The target was the Mut7-C RNase domain-containing protein of a Deltaproteobacteria bacterium. Its site combined strands, loops and a helical stretch, and faced two helices of a 93-residue minibinder.

Target sequence: MKFVCDVMLGKLAKYLRLLGLDAVYLKNSAQLKDISGSKESWVFVTRRTNATGAPASIVVRSELARRQVTELKPILRPLIDPSQVLNRCIECNVPLEDVERGEVEHRVPEFVFHHYKRFRKCASCNRIYWEGSHARHMTGLLKELLD

Starting binder: NMSKEERKKKVKKELKKAKILLKEAKKVLKEIKKNKKDKEKLEDLRQKFGALTVLTAHFLEKARKYAGDDKKLLKKIEKVQKKLQKVSDKYLQ

Folding the sequences together gives this model.
């Protein structure tokens, strides 16, 4: 199951990915055609009033991504799996992989390397993730919005 | 080849999601009935109801795939499917 976020909803897509949800961001409306042929179920999220080609479409009214999360609360809340929070690359929309500390020693700031024990990486873009104070703050904020 | 216990666990997980989504759909349907005069709010509620019922059906289909031909599990899924149909029928009223 996927969320398909229309143009101008890139920050919402990143928030959904932080929550562990599969969220495709459309950089142009023509990309919707590529997804509509999939057998996988999907929900289209847009700011435009005339959604087409999707089994379900939701219009979000706010320009602020945090308020868009709140608008989606009845749908998002049942789908959140706490074990999947911070388990998806916010840029590439792929699941993260565990990586050994020795592999990241010179790929993160020395302070981060010595203070954190668990590191994850995106196999697509090689970005390194760890649960720092910013990540804990952002996921905490999103969980609060969905309570 | 999944074990019978593993199959039951996967069906239970997907069915729980379907039940929660259906409960939310029922709440939204009640709000639709209350807000018949507020055109903008009614449109937003109808969109949310549609998405909730599509997602409910999605997790019922996943549960059915995991259940295979296990009649006891399929019977549990069918109970929730019938409830989804009743909610959809009430919406069209």
């Amino acid at each position: 199951m996927k969320f398909v976020c229309d143009v101008m909803l890139g920050k919402l897509a990143k928030y959904l990915r932080l929550l562990g949800l599969d969220a495709v961001y459309l950089k142009n409306s023509a990309q919707l055609k590529d997804i509509s042929g999939s057998k996988e179920s999907w929900v289209f999220v847009t700011r435009r009033t005339n959604a087409t080609g999707a089994p379900a479409s939701i219009v979000v009214r706010s320009e602020l991504a945090r308020r868009q999360v709140t608008e989606l609360k009845p749908i998002l809340r049942p789908l959140i799996d706490p074990s999947q929070v911070l388990n998806r690359c916010i840029e590439c929309n792929v699941p993260l992989e565990d990586v050994e500390r020795g592999e990241v020693e010179h790929r993160v700031p020395e302070f981060v390397f010595h203070h954190y024990k668990r590191f994850r990486k995106c196999a697509s873009c090689n970005r390194i993730y760890w649960e720092g104070s910013h990540a804990r703050h952002m996921t905490g904020l999103l969980k609060e919005l969905l309570d | 080849n999944m074990s019978k216990e593993e199959r039951k666990k996967k069906v239970k997980k997907e069915l729980k999601k379907a039940k929660i989504l259906l409960k939310e759909a029922k709440k939204v349907l009640k709000e639709i009935k209350k807000n018949k005069k507020d055109k903008e709010k009614l449109e937003d509620l109808r969109q949310k109801f549609g998405a909730l019922t599509v997602l409910t059906a999605h997790f019922l289909e996943k549960a059915r795939k995991y259940a295979g031909d296990d009649k006891k599990l399929l019977k549990k899924i069918e109970k929730v499917q019938k409830k989804l149909q009743k909610v959809s029928d009430k919406y069209l009223q």

Every structure and outcome described here was computed, and none was measured.

The first variant changed L to A at position 52, in the binder's second helix, where leucine packed against target I75. It was predicted to bind far more weakly than the starting design. No reliable pose emerged, and alanine was probably too short to cover I75.

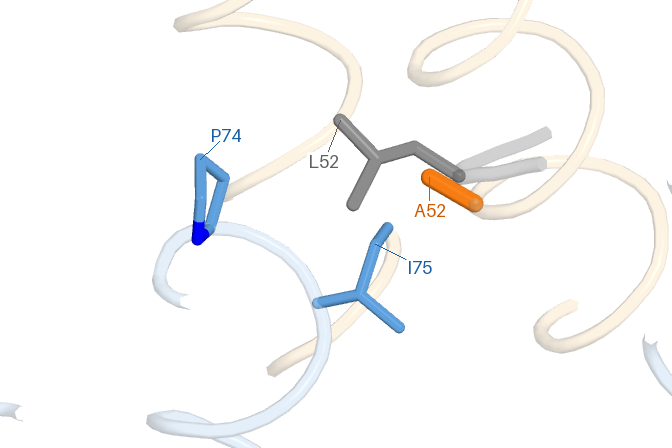
L to A at position 52 near target P74 and I75, with the old side chain gray, the new one orange and target residues blue. In every panel, a dashed line is a polar contact in that particular model; the text follows the consensus of the predictions, so the two can differ.

In the first helix, E to K at position 24 replaced a glutamate that grazed target P74. The predicted effect was much weaker binding. The model could not place this variant confidently, suggesting that a positive charge was unwelcome here.

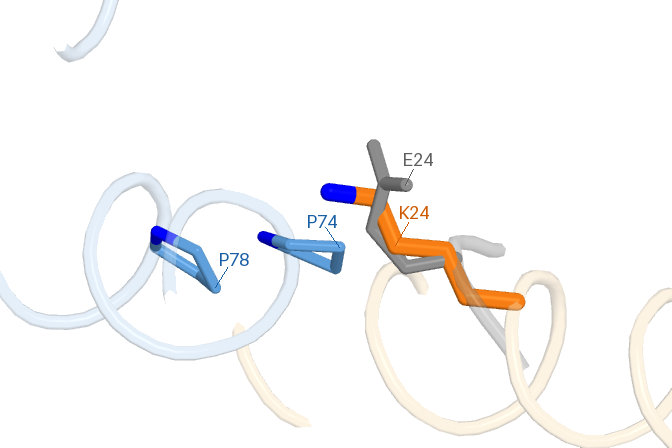
E to K at position 24, near target P74 and P78.

H to V at position 58 removed a second-helix histidine that packed against target M1 and S41 and hydrogen-bonded to S41. Predicted binding declined. The pose became uncertain, perhaps because valine has neither the ring's reach nor its polar atoms.

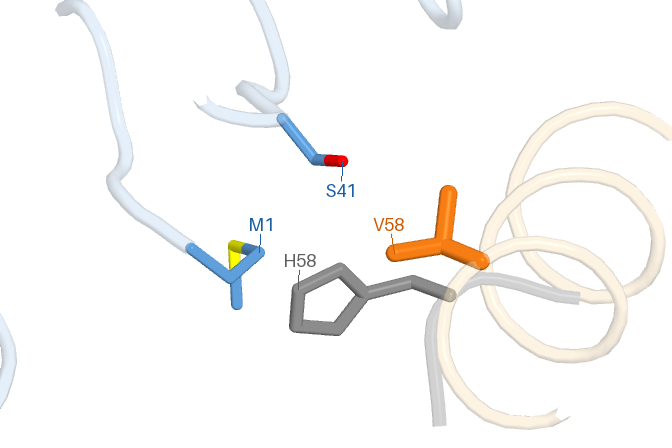
H to V at position 58, near target M1 and S41.

G to A at position 50 altered a second-helix residue with no steady target contact. This variant was predicted to far outperform the starting design and became the working design. The new methyl group packed against target A56, and alanine probably also steadied the helix. The pose shifted: binder E24, E43 and D44 settled against target P74, N50 and T49, respectively, while binder V54 left target A56 and binder H58 left target S41.

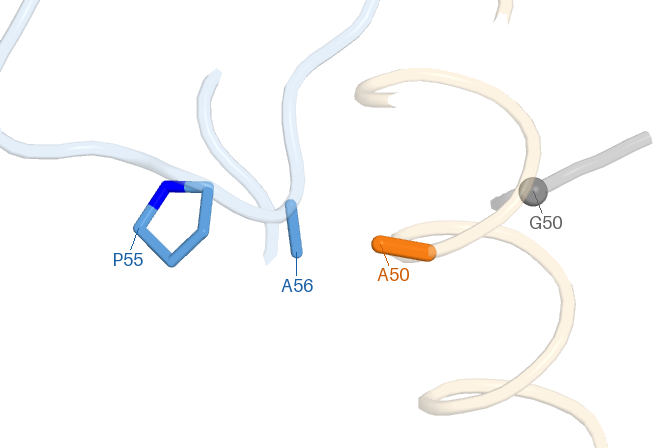
G to A at position 50, near target P55 and A56.

K to F at position 17 replaced a first-helix lysine that only brushed target P78. Binding was expected to become much weaker. The ring packed against P78, but binder K13 lost its salt bridge to target D81. Added hydrophobic contact apparently could not make up for losing the lysine.

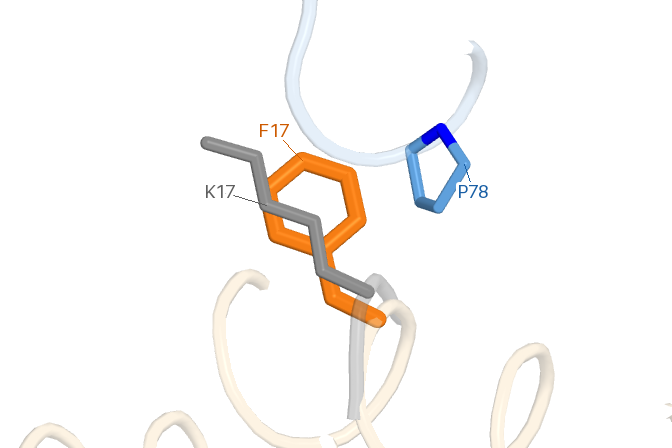
K to F at position 17, near target P78.

One turn along, I to V at position 20 shortened another side chain resting on target P78. Predicted binding was essentially unchanged. Valine kept the contact, so the extra carbon seemed dispensable, and the working design retained isoleucine.

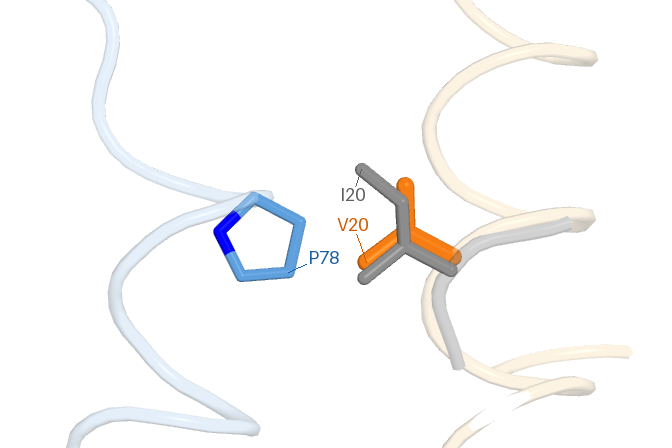
I to V at position 20, near target P78.

E to P at position 24 replaced the glutamate now packed against target P74. The variant fell far below the working design in predicted binding. It had no dependable pose, plausibly because proline lacks a backbone amide hydrogen and distorts helices.

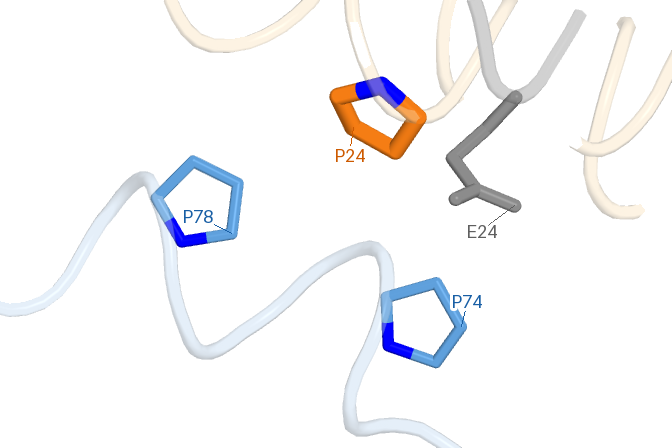
E to P at position 24, near target P74 and P78.

D to K at position 44 reversed the charge of a second-helix residue that touched target T49 and hydrogen-bonded to the backbone of target N50. The computed effect was weaker binding. Lysine packed against target T49 and V59 but brought its positive charge close to target R61, where repulsion probably outweighed the packing.

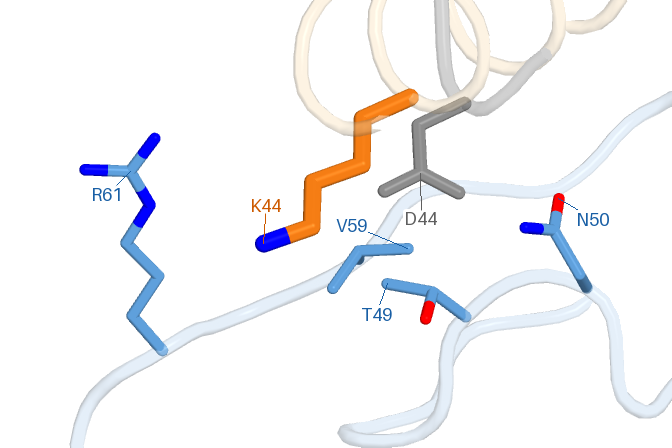
D to K at position 44, near target T49, N50, V59 and R61.

K to L at position 48 changed a second-helix residue whose backbone hydrogen-bonded to that of target S57. Modelled binding declined. Leucine packed against target I75, and the pose shifted. Binder H58 regained its bond to target S41, among other gains, but binder E43 and D44 lost their hold on the target's T49–N50 loop. The new packing may have drawn the helix into a poorer position.

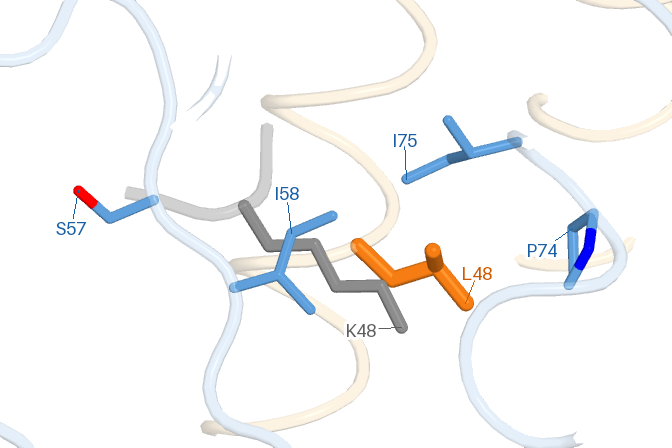
K to L at position 48, near target S57, I58, P74 and I75.

H to N at position 58 replaced the histidine lying against target M1. This variant was predicted to underperform the working design by a wide margin. Asparagine hydrogen-bonded to target S41 but gave up M1. The pose shifted, gaining a salt bridge from binder E40 to target R61 and losing contacts with target T49 and N50. Together with the valine result, this suggested that the ring's packing mattered more than a bond to S41.

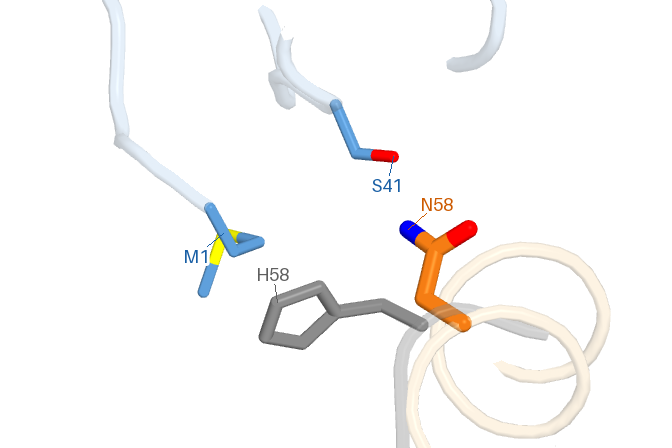
H to N at position 58, near target M1 and S41.

D to E at position 44 lengthened the acidic side chain that touched target T49 and N50. Binding was expected to strengthen, and the mutation joined A50 in the working design. Glutamate traded those contacts for packing against target V59 and a salt bridge with target R61, while binder E43 left target N50. Lysine had also reached V59, so the complementary charge was the likely advantage.

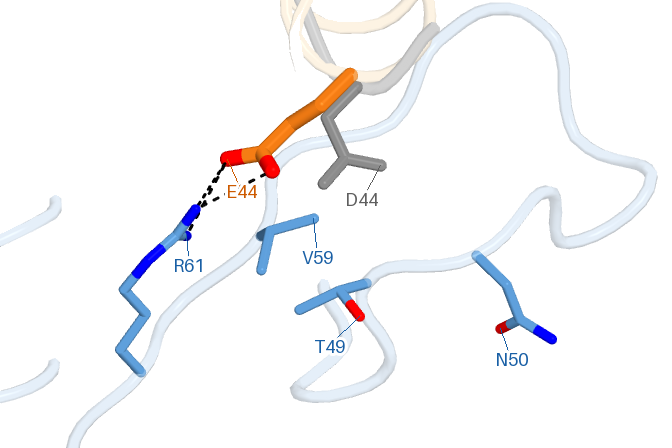
D to E at position 44, near target T49, N50, V59 and R61.

E to K at position 24 was tried again on this updated binder, where glutamate packed against target P74. Predicted binding dropped sharply. Once more there was no trustworthy pose. Repulsion from the nearby target K73 was a possible cause.

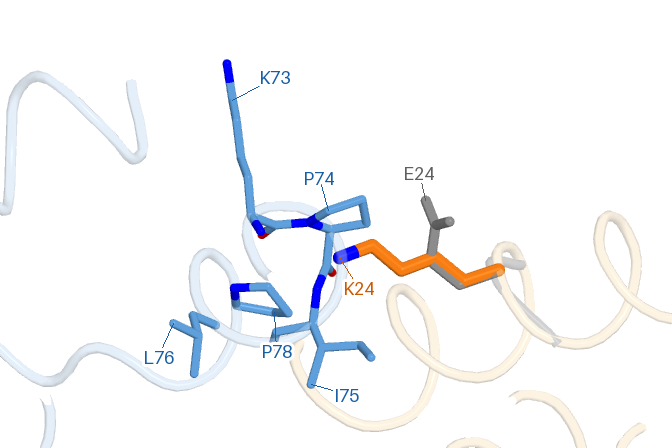
E to K at position 24, overlaid on the earlier design's pose, near target K73, P74, I75, L76 and P78.

E to L at position 24 put a hydrocarbon side chain in place of the same glutamate on target P74. The variant outperformed the working design in predicted binding and replaced it. Leucine packed against both P74 and I75 of the target, probably suiting this nonpolar patch better than either charge while preserving the helix. Binder V54 gained contact with target V43, although binder L21 left target P78 and binder Q47 lost a hydrogen bond to target S57.

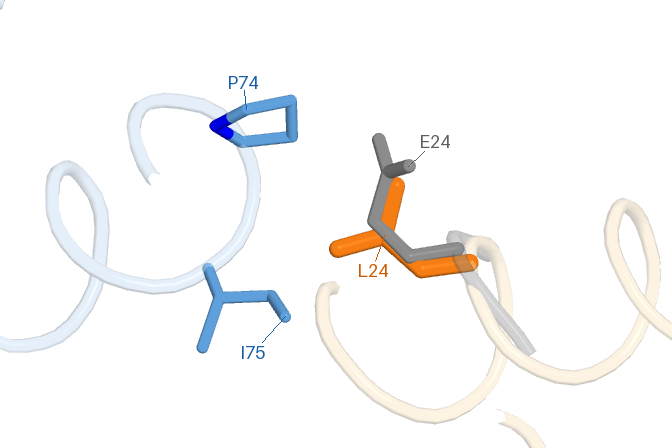
E to L at position 24, near target P74 and I75.

K to M at position 17 removed the charge from a side chain lightly touching target P78 and L79. The predicted effect was much weaker binding. Methionine packed against P78, and the contacts just lost by binder L21 and Q47 returned, so the contacts did not explain the decline. As with phenylalanine, losing lysine's charge may have been the cost.

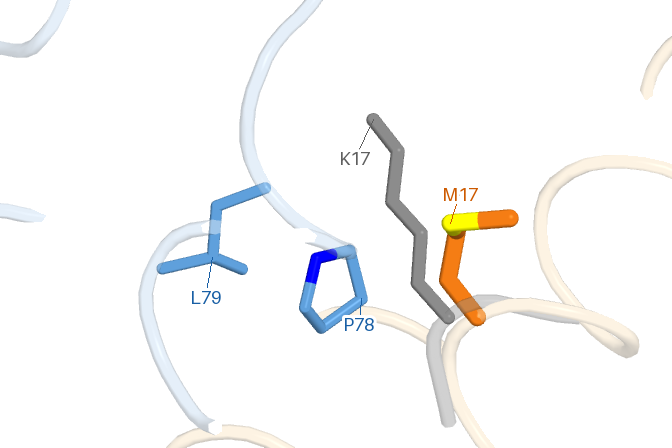
K to M at position 17, near target P78 and L79.

A to I at position 51 enlarged a second-helix residue nestled among target V43, A56 and I58. Predicted binding fell steeply. No credible pose was found, probably because the branched side chain could not fit a space that a methyl group already filled.

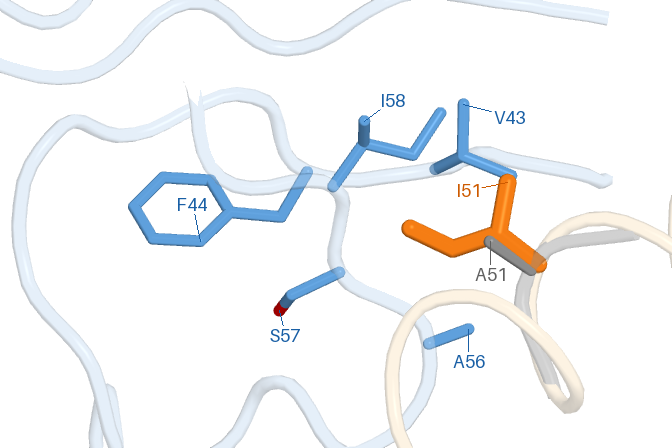
A to I at position 51, overlaid on the earlier design's pose, near target V43, F44, A56, S57 and I58.

S to T at position 3 changed a binder loop residue with no lasting target contact. The variant paralleled the working design in predicted binding and was not kept. Threonine also stayed clear of the target, and a new hydrogen bond from binder Q47 to the backbone of target A51 brought no evident benefit.

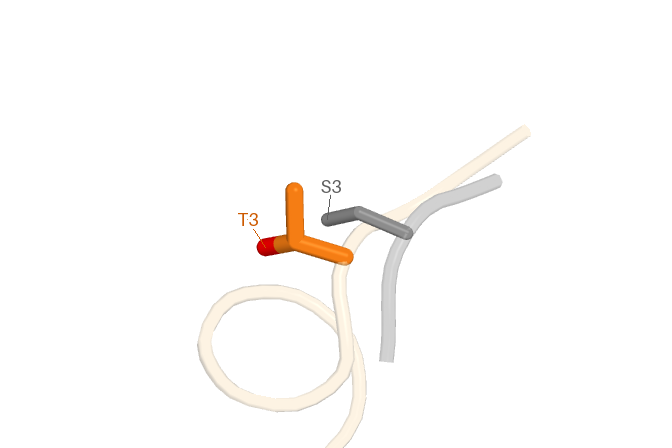
S to T at position 3, with no target residue close enough to draw.

E to K at position 61 reversed a second-helix charge that had no steady partner on the target. Binding was expected to be neither stronger nor weaker, and glutamate stayed. The same Q47 bond appeared, but the lysine made no stable contact, which probably explained the tolerance.

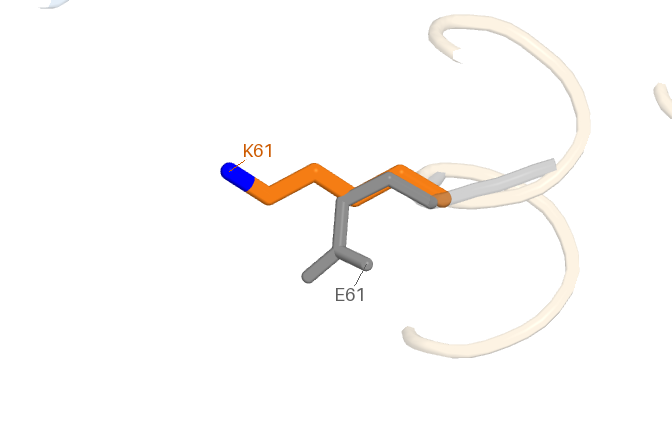
E to K at position 61, with no target residue close enough to draw.

K to M at position 13 replaced the first-helix lysine that formed a salt bridge with target D81. Predicted binding held level, and the mutation was not adopted. Methionine found no steady contact. The bridge therefore seemed to contribute little, making its loss an unlikely explanation for the earlier result with phenylalanine at position 17.

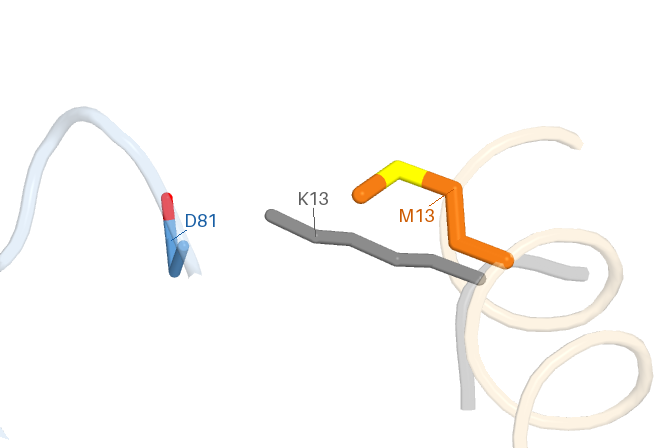
K to M at position 13, near target D81.

The best design combined G to A at position 50, D to E at position 44 and E to L at position 24. It had a confidently modelled interface and was predicted to bind far better than the starting design.

Final binder: NMSKEERKKKVKKELKKAKILLKLAKKVLKEIKKNKKDKEKLEELRQKFAALTVLTAHFLEKARKYAGDDKKLLKKIEKVQKKLQKVSDKYLQ

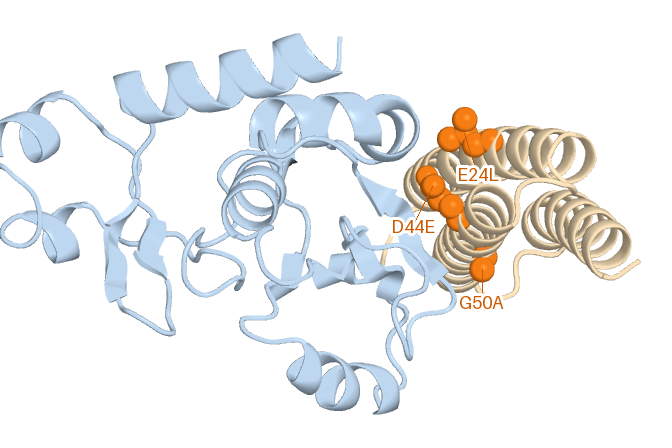
The final complex, with the target pale blue, the binder pale orange and side chains that differ from the start shown as orange spheres.

For this target, the predictions favored a closely fitted nonpolar core. It needed alanine at binder positions 50 and 51 against the target's strands, leucine at 24 and 52 against target I75, and isoleucine or valine at 20 against target P78. Binder V54, L55 and F59 added packing against target V43, M1 and L79, though they were never varied. Around that core, the predictions favored glutamate at binder position 44 opposite target R61, histidine at 58 against target M1, and lysine at 17 and 48. Positions 3, 13 and 61 tolerated the changes tried.

The changes predicted to weaken binding, and so to be avoided, were bulk at 51, shortening at 52, proline at 24, positive charge at 24 or 44, smaller replacements for histidine at 58, and hydrophobic replacements at 17 or 48, even when they added packing.